Nanobody design against an Actinomycetota DUF4352 protein

The target was a DUF4352 domain-containing protein from Actinomycetota, possibly a single domain of the full protein.

Target sequence: MADGYSGPVRILDTNGILLTVGTVDLTPEEGGSWGGKLRVFDNTGVAGKALRVGLVIPDGPTVTAQLDPHSVDGEFAISEVFGVGPAPF

The binder was a 119-residue nanobody with this starting sequence: QVQLVESGGGLVQPGGSLRLSCAASGSSISDYNMGWYRQAPGEQRESVASMSPVGNTKYADSVKGRFTISRDNAKNTVALQMNSLKPEDTAVYYCHAATFSGWGEIEYWGQGTQVTVSS

A model of the two together, with the target as the first chain:
């Protein structure tokens, strides 16, 4: 069953340079879109920023997403994930 | 599994310096968020310094300009250089390593090393 992806991810900038690591909870949405939440440590270049990134799924594809800041939970920053193009699941 | 062992703590006079070291084993720290935390008696453990896998750093306001975190991925070590020490820096200092697994977090802590700043 294709329920999305929850697990570790590497986050790249638009030039393919590693920004950080994190964890995502991604699900399919109506109309073929996909998205969810990203959790990173608050000391990263991703925390609290709206930006476009590559998400590297372990043993899977690299996909593009737009990140928007959502909230802070202790030492973690949570971003909303808006998928670009086909879902990686 | 990652095991973390701190060293370098001790007694020092105000204004002095100490260098804490954390040796990691069991796995490479290169993809881990590494940090130092401290806890004084009766207080909550607080973050002192942290460094992302790509070298971004964050410091507690109370230590900025005095403490410096560094890592050596080849030696699998993390250090905290502590200068201009104050009595308020007295605490047990813990090495911390964290990464993600699924939606959750995998983290490892050292046993801690005592730093005492007193005349």
């Amino acid at each position: 069953m294709a329920d999305g992806y929850s697990g570790p991810v590497r986050i790249l900038d638009t030039n393919g340079i590693l920004l950080t690591v994190g964890t995502v909870d991604l699900t399919p949405e109506e109309g073929g879109s996909w998205g969810g939440k990203l959790r990173v440590f608050d000391n990263t270049g991703v925390a609290g920023k709206a930006l476009r990134v590559g998400l590297v799924i372990p043993d899977g594809p690299t996909v593009t997403a737009q990140l928007d800041p959502h909230s802070v939970d202790g030492e973690f920053a949570i971003s909303e994930v808006f998928g670009v193009g086909p879902a990686p699941f | 599994q990652v095991q973390l062992v701190e060293s370098g703590g001790g007694l020092v006079q105000p204004g002095g310096s100490l260098r804490l070291s954390c040796a990691a084993s069991g796995s490479s720290i290169s993809d881990y968020n590494m940090g130092w935390y401290r806890q004084a008696p009766g207080e909550q453990r607080e973050s002192v310094a942290s460094m992302s896998p790509v070298g971004n750093t964050k410091y507690a306001d109370s230590v900025k300009g005095r403490f410096t975190i560094s890592r050596d991925n080849a030696k699998n070590t993390v250090a905290l250089q502590m200068n201009s020490l104050k009595p308020e820096d007295t605490a047990v200092y813990y090495c911390h390593a964290a990464t993600f697994s699924g939606w959750g977090e995998i983290e490892y802590w050292g046993q801690g090393t005592q730093v005492t700043v007193s005349s």

The site on the target comprised strand residues Pro8, Leu19 to Thr23, Arg39 to Phe41 and Phe76, and loop residues Leu18, Asp42 to Gly45, Asp59 and Glu75. Numbering runs sequentially along each chain and follows no antibody scheme. All structures and effects described here came from computation, and none was measured. The starting nanobody could not be placed on the target with confidence.

Candidate 1. The first replacement was Asp31 to Ser in the binder's CDR1, where no contacts could yet be assigned. Predicted affinity was essentially unchanged. The binding mode remained unresolved, so this said little about the position, and the starting design was kept.

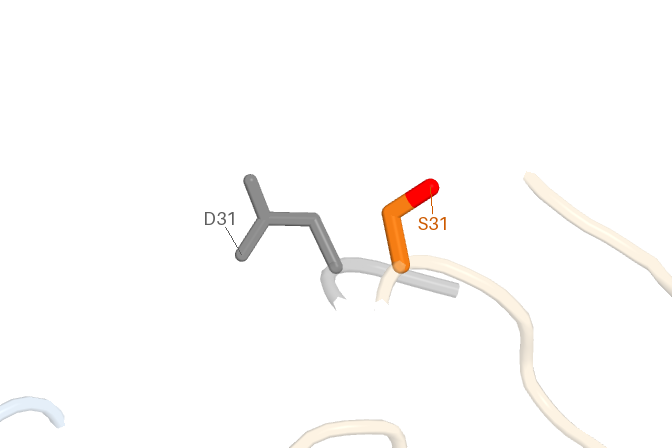
Asp31 to Ser, with the old side chain gray and the new one orange; target residues, blue in the close-ups, are too distant to appear here. Only one of the repeated predictions is pictured each time, with dashes for its possible hydrogen bonds; the text counts only contacts that most of the models share.

Candidate 2. In CDR2, the replacement was Asn56 to Asp, again at a residue with no assignable partners. Predicted affinity increased, and this became the best design so far. The nanobody now had a defined position, with Asp56 resting against target Thr44 and hydrogen bonding to the backbone of Gly45. A carboxylate is a good acceptor for backbone amides, which may have helped anchor this loop.

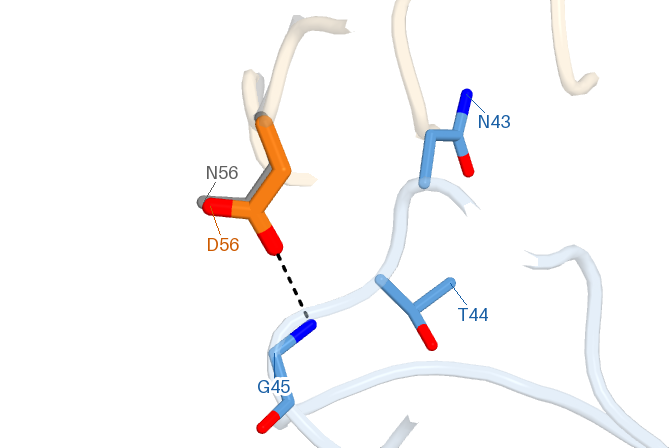
Asn56 to Asp, with target Asn43, Thr44 and Gly45.

Candidate 3. Phe100 to Lys altered a CDR3 residue that lay against target Gly22, Thr23, Arg39, Val40, Phe41 and Phe76. The result was a much poorer predicted binder, with no reliable placement, and Phe100 stayed. A flexible, charged chain was probably a poor substitute for a flat ring among the target's aromatic residues, especially beside the positive Arg39.

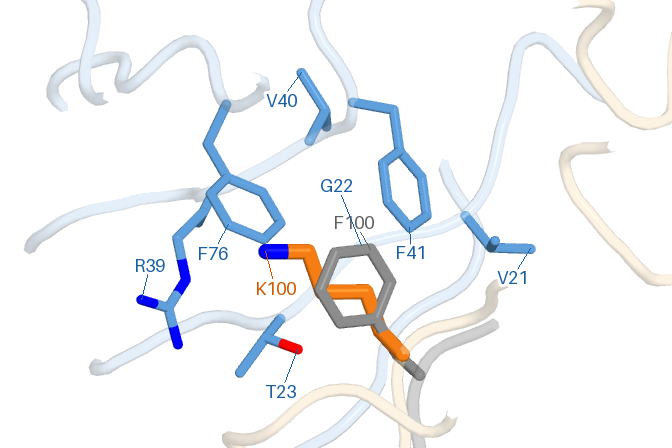
Phe100 to Lys, overlaid on the earlier design's pose, with target residues including Arg39, Phe41 and Phe76.

Candidate 4. Asp56 to Asn was combined with Thr99 to Asn in CDR3. Asp56 had contacted target Thr44 and Gly45, while Thr99 only grazed Phe41. Predicted affinity stayed about level, and neither replacement was kept. Asn56 still lay against Thr44 but hydrogen bonded to Thr20, and Asn99 remained at the edge of Phe41. A charge at position 56 thus seemed dispensable in this pairing, although the two effects could have offset each other.

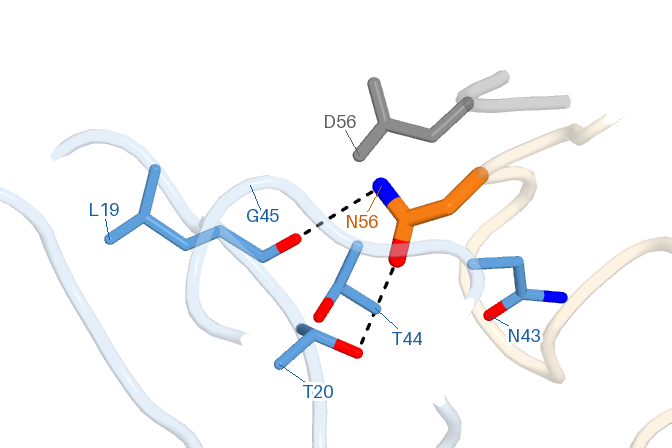
Asp56 to Asn, with target residues including Thr20, Thr44 and Gly45.

Candidate 5. Ser50 to Tyr and Lys58 to Tyr were made together in CDR2. Ser50 had hydrogen bonded to target Asn43, and Lys58 had touched Asn43 and formed a salt bridge with Asp42. Predicted affinity decreased sharply, and both were discarded. The model no longer settled on a binding mode. Crowding by the rings or loss of the charge pair could have been responsible, but the replacements were not tested separately.

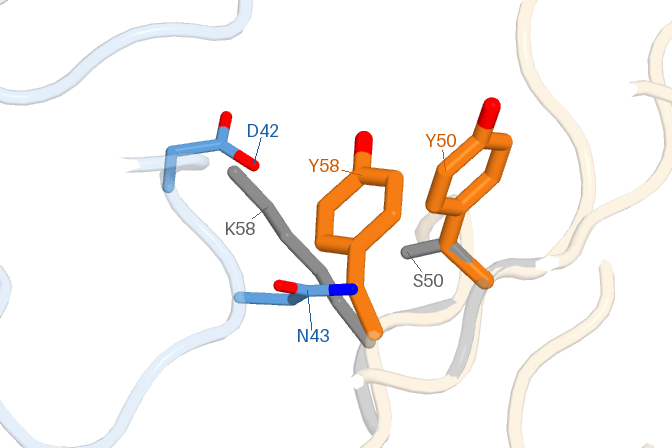
Ser50 to Tyr and Lys58 to Tyr, overlaid on the earlier design's pose, with target Asp42 and Asn43.

Candidate 6. Met51 to Ile was paired with Pro53 to Ile, also in CDR2. Met51 had brushed target Asn43, and Pro53 had no consistent partner. This was a better predicted binder, and both replacements were carried forward. Ile51 remained peripheral, whereas Ile53 packed against target Thr20 and Val21. That added nonpolar contact was a plausible source of the gain, though neither replacement could be credited alone.

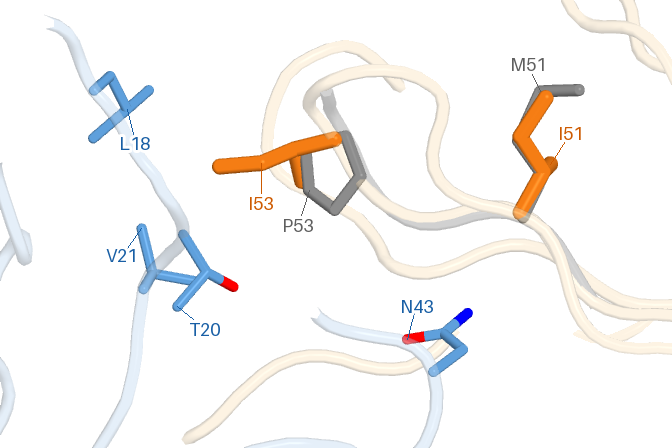
Met51 to Ile and Pro53 to Ile, with target Leu18, Thr20, Val21 and Asn43.

Candidate 7. Val54 to Glu changed a CDR2 side chain nestled against target Leu18 and Leu19. Predicted affinity decreased, so valine was retained. Glu54 touched Leu19 and Thr20 and hydrogen bonded to the latter, but lost Leu18. The new bond apparently did not repay the cost of putting a charge on a hydrophobic patch.

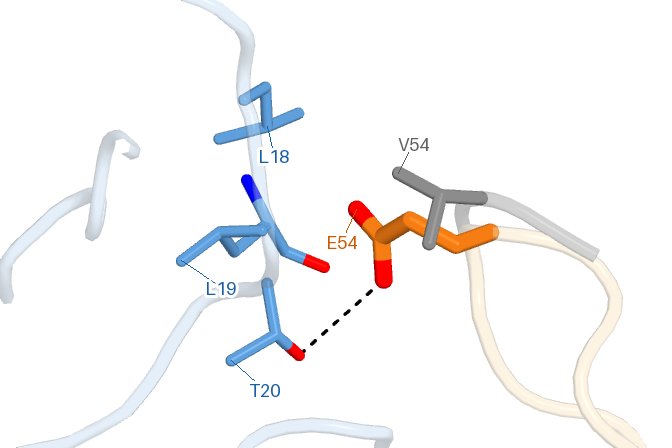
Val54 to Glu, with target Leu18, Leu19 and Thr20.

Candidate 8. Ser50 to Lys replaced the small CDR2 residue that hydrogen bonded to target Asn43. A large increase in predicted affinity made this the best design so far. Lys50 lay along Asn43 and formed salt bridges with target Asp42 and Glu75, while binder Asp56 gained a backbone hydrogen bond to Asn43. Lysine probably supplied both the reach and the charge to engage acidic groups that serine had left unused.

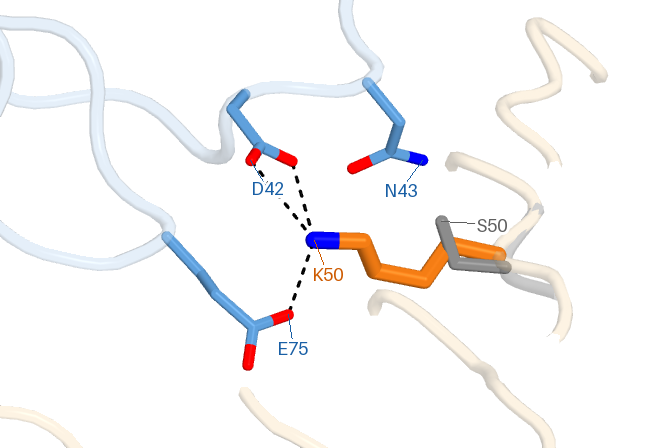
Ser50 to Lys, with target Asp42, Asn43 and Glu75.

Candidate 9. Ser52 to Thr added a methyl group to a CDR2 residue in light contact with target Asn43 and Thr44. The candidate was a far poorer predicted binder, lacked a dependable placement and was dropped. Such slight contacts did not explain the loss, though a branched side chain may have disturbed the shape of the loop.

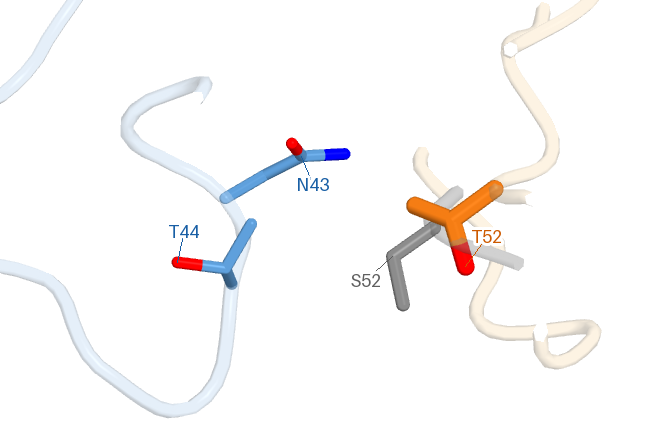
Ser52 to Thr, with target Asn43 and Thr44.

Candidate 10. Thr99 to Val exchanged a hydroxyl for a methyl in the CDR3 residue that grazed target Phe41. Predicted affinity decreased steeply, the binding mode became uncertain, and threonine stayed. Target contacts offered no explanation. Since Asn had been tolerated in candidate 4, a polar group here may have supported CDR3 itself.

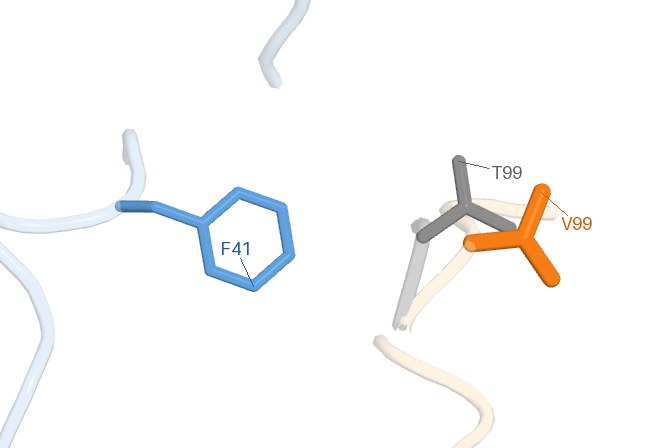
Thr99 to Val, overlaid on the earlier design's pose, with target Phe41.

Candidate 11. Asp31 to Pro changed a CDR1 residue that by now formed a salt bridge with target Arg10. This gave a much poorer predicted binder with no trustworthy placement, and it was not kept. Proline removed the charge and restricted the backbone, and either could have mattered. The neutral result with serine, obtained before any binding mode had emerged, could not distinguish them.

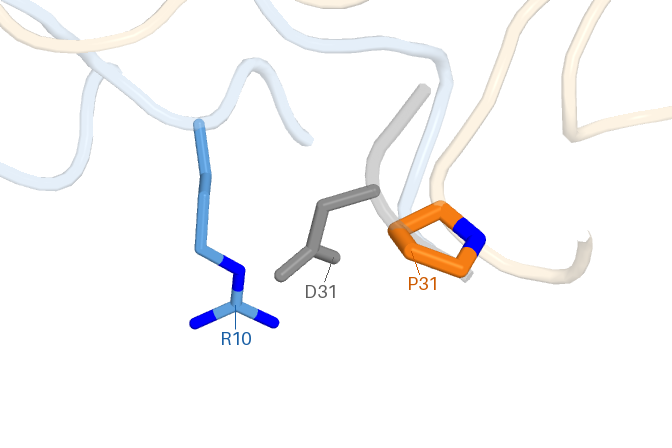
Asp31 to Pro, with target Arg10.

Candidate 12. In CDR3, Glu105 to Pro replaced a residue lying against target Phe76. Predicted affinity barely moved, and glutamate was retained. Pro105 touched the same ring, suggesting that this contact needed only some carbon surface.

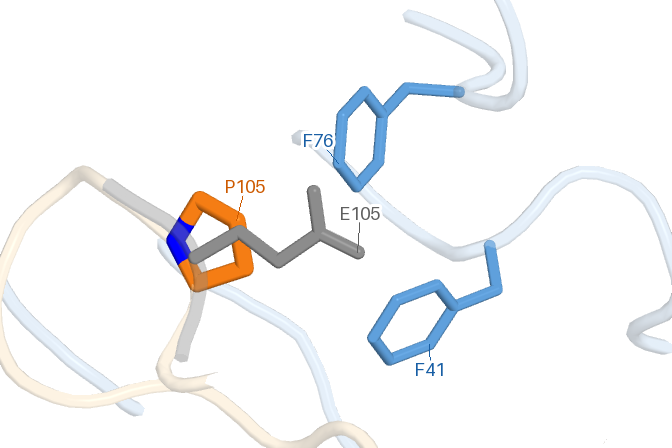
Glu105 to Pro, with target Phe41 and Phe76.

Candidate 13. Lys58 to Leu was combined with Phe100 to Glu. Lys58 had contacted target Asn43 and paired with Asp42, while Phe100 covered the patch around Phe41 and Phe76. There was a large decrease in predicted affinity, and both were rejected. No convincing placement remained. Losing a salt bridge and putting a charge on the aromatic patch could each have hurt, and their shares were unknown.

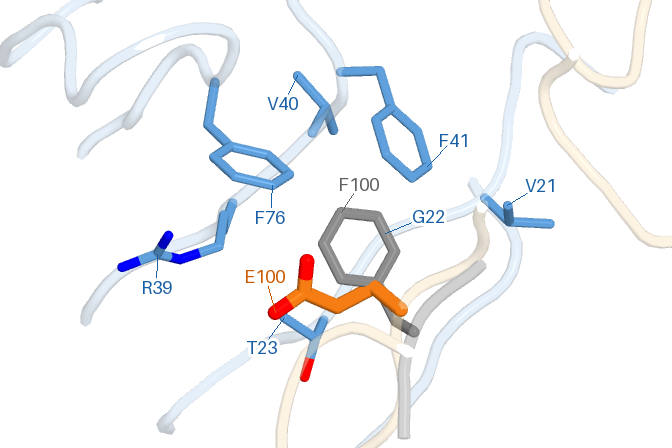
Phe100 to Glu, overlaid on the earlier design's pose, with target residues including Arg39, Phe41 and Phe76.

Candidate 14. Ile53 to Met in CDR2 accompanied Ala98 to Ser in CDR3. Ile53 had packed against target Leu18, Thr20 and Val21, and Ala98 against Phe41. The pair made a poorer predicted binder and was set aside. Met53 kept only Val21, while Ser98 still touched Phe41. A looser fit at position 53 or added polarity at 98 might have accounted for this.

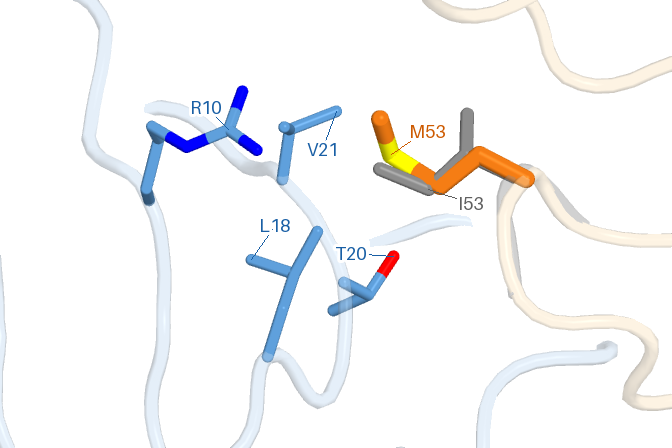
Ile53 to Met, with target Arg10, Leu18, Thr20 and Val21.

Candidate 15. Ser52 to Ala removed the hydroxyl from the CDR2 residue skirting target Asn43 and Thr44. Predicted affinity decreased greatly, so serine stayed. Ala52 made the same light contacts, but binder Asp56 lost its backbone hydrogen bond to Asn43, and Lys58 no longer packed against Asp42. Taken with the threonine result, this suggested that a small, unbranched hydroxyl side chain held CDR2 in shape.

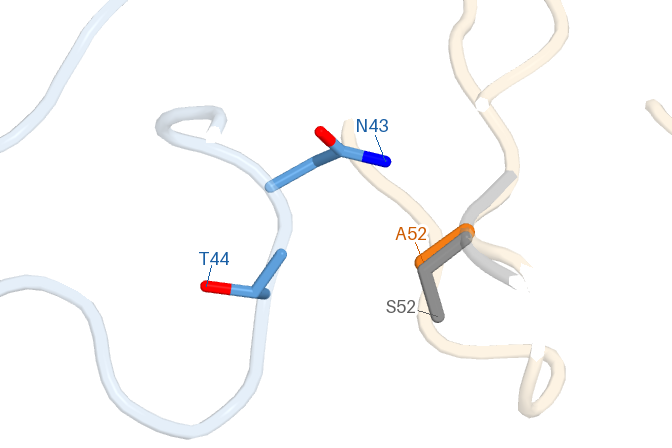
Ser52 to Ala, with target Asn43 and Thr44.

Candidate 16. Ala98 to Ser was made alone, at the CDR3 position against target Phe41. It was a poorer predicted binder and was not adopted. Ser98 kept that contact, but the backbone hydrogen bond from binder Asp56 to target Asn43 disappeared. A hydroxyl probably suited the ring less well than a plain methyl. This replacement could therefore have explained candidate 14, leaving the effect of Met53 uncertain.

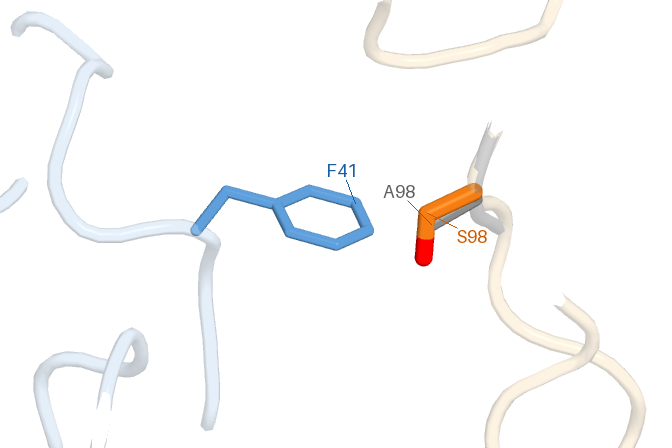
Ala98 to Ser, with target Phe41.

Candidate 17. Gly102 to Arg altered a CDR3 residue whose backbone hydrogen bonded to target Thr23. Predicted affinity increased, and the replacement was kept. Arg102 lost that bond and only brushed target Pro8 and Asp59. Elsewhere, binder Glu105 gained a salt bridge with Arg39, and Phe100 lost contact with Val40. The benefit may have come from a shift in CDR3 or from general attraction to an acidic target, since arginine's own contacts were slight.

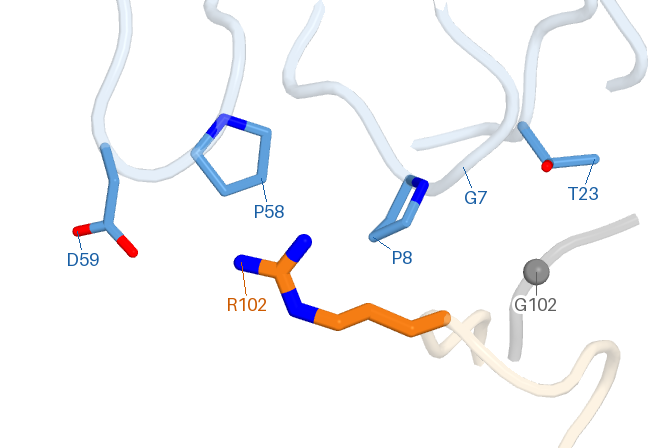
Gly102 to Arg, with target residues including Pro8, Thr23 and Asp59.

Candidate 17 was the best design overall, carrying Lys50, Ile51, Ile53, Asp56 and Arg102. It was a far better predicted binder than the start and had a confidently modelled interface.

Final sequence: QVQLVESGGGLVQPGGSLRLSCAASGSSISDYNMGWYRQAPGEQRESVAKISIVGDTKYADSVKGRFTISRDNAKNTVALQMNSLKPEDTAVYYCHAATFSRWGEIEYWGQGTQVTVSS

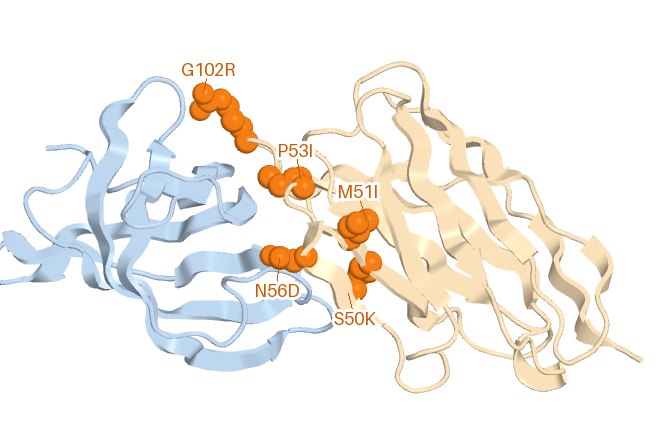
The final complex, with the target pale blue, the binder pale orange and side chains that differ from the start as orange spheres.

The predictions favored a binder that met the target's acidic residues with positive charge and its nonpolar patches with nonpolar side chains. Binder Lys50 paired with target Asp42 and Glu75, and Lys58 with Asp42, although Lys58 was never varied alone. Asp56 hydrogen bonded to the target's Asn43 to Gly45 loop. Binder Asn33 and framework Tyr37, both untested, hydrogen bonded to Asn43 and Glu75 respectively.

On the nonpolar side, the models favored aromatic Phe100 and small Ala98 against target Phe41, with Ile53 and Val54 covering Leu18 to Val21. Arg102 was preferred to glycine, and alongside it Glu105 paired with target Arg39. The predictions argued against charge at binder positions 54 and 100, a hydroxyl at 98 and proline at 31. They also favored keeping Ser52 and a polar residue at 99, where conservative replacements were costly despite minimal contact with the target.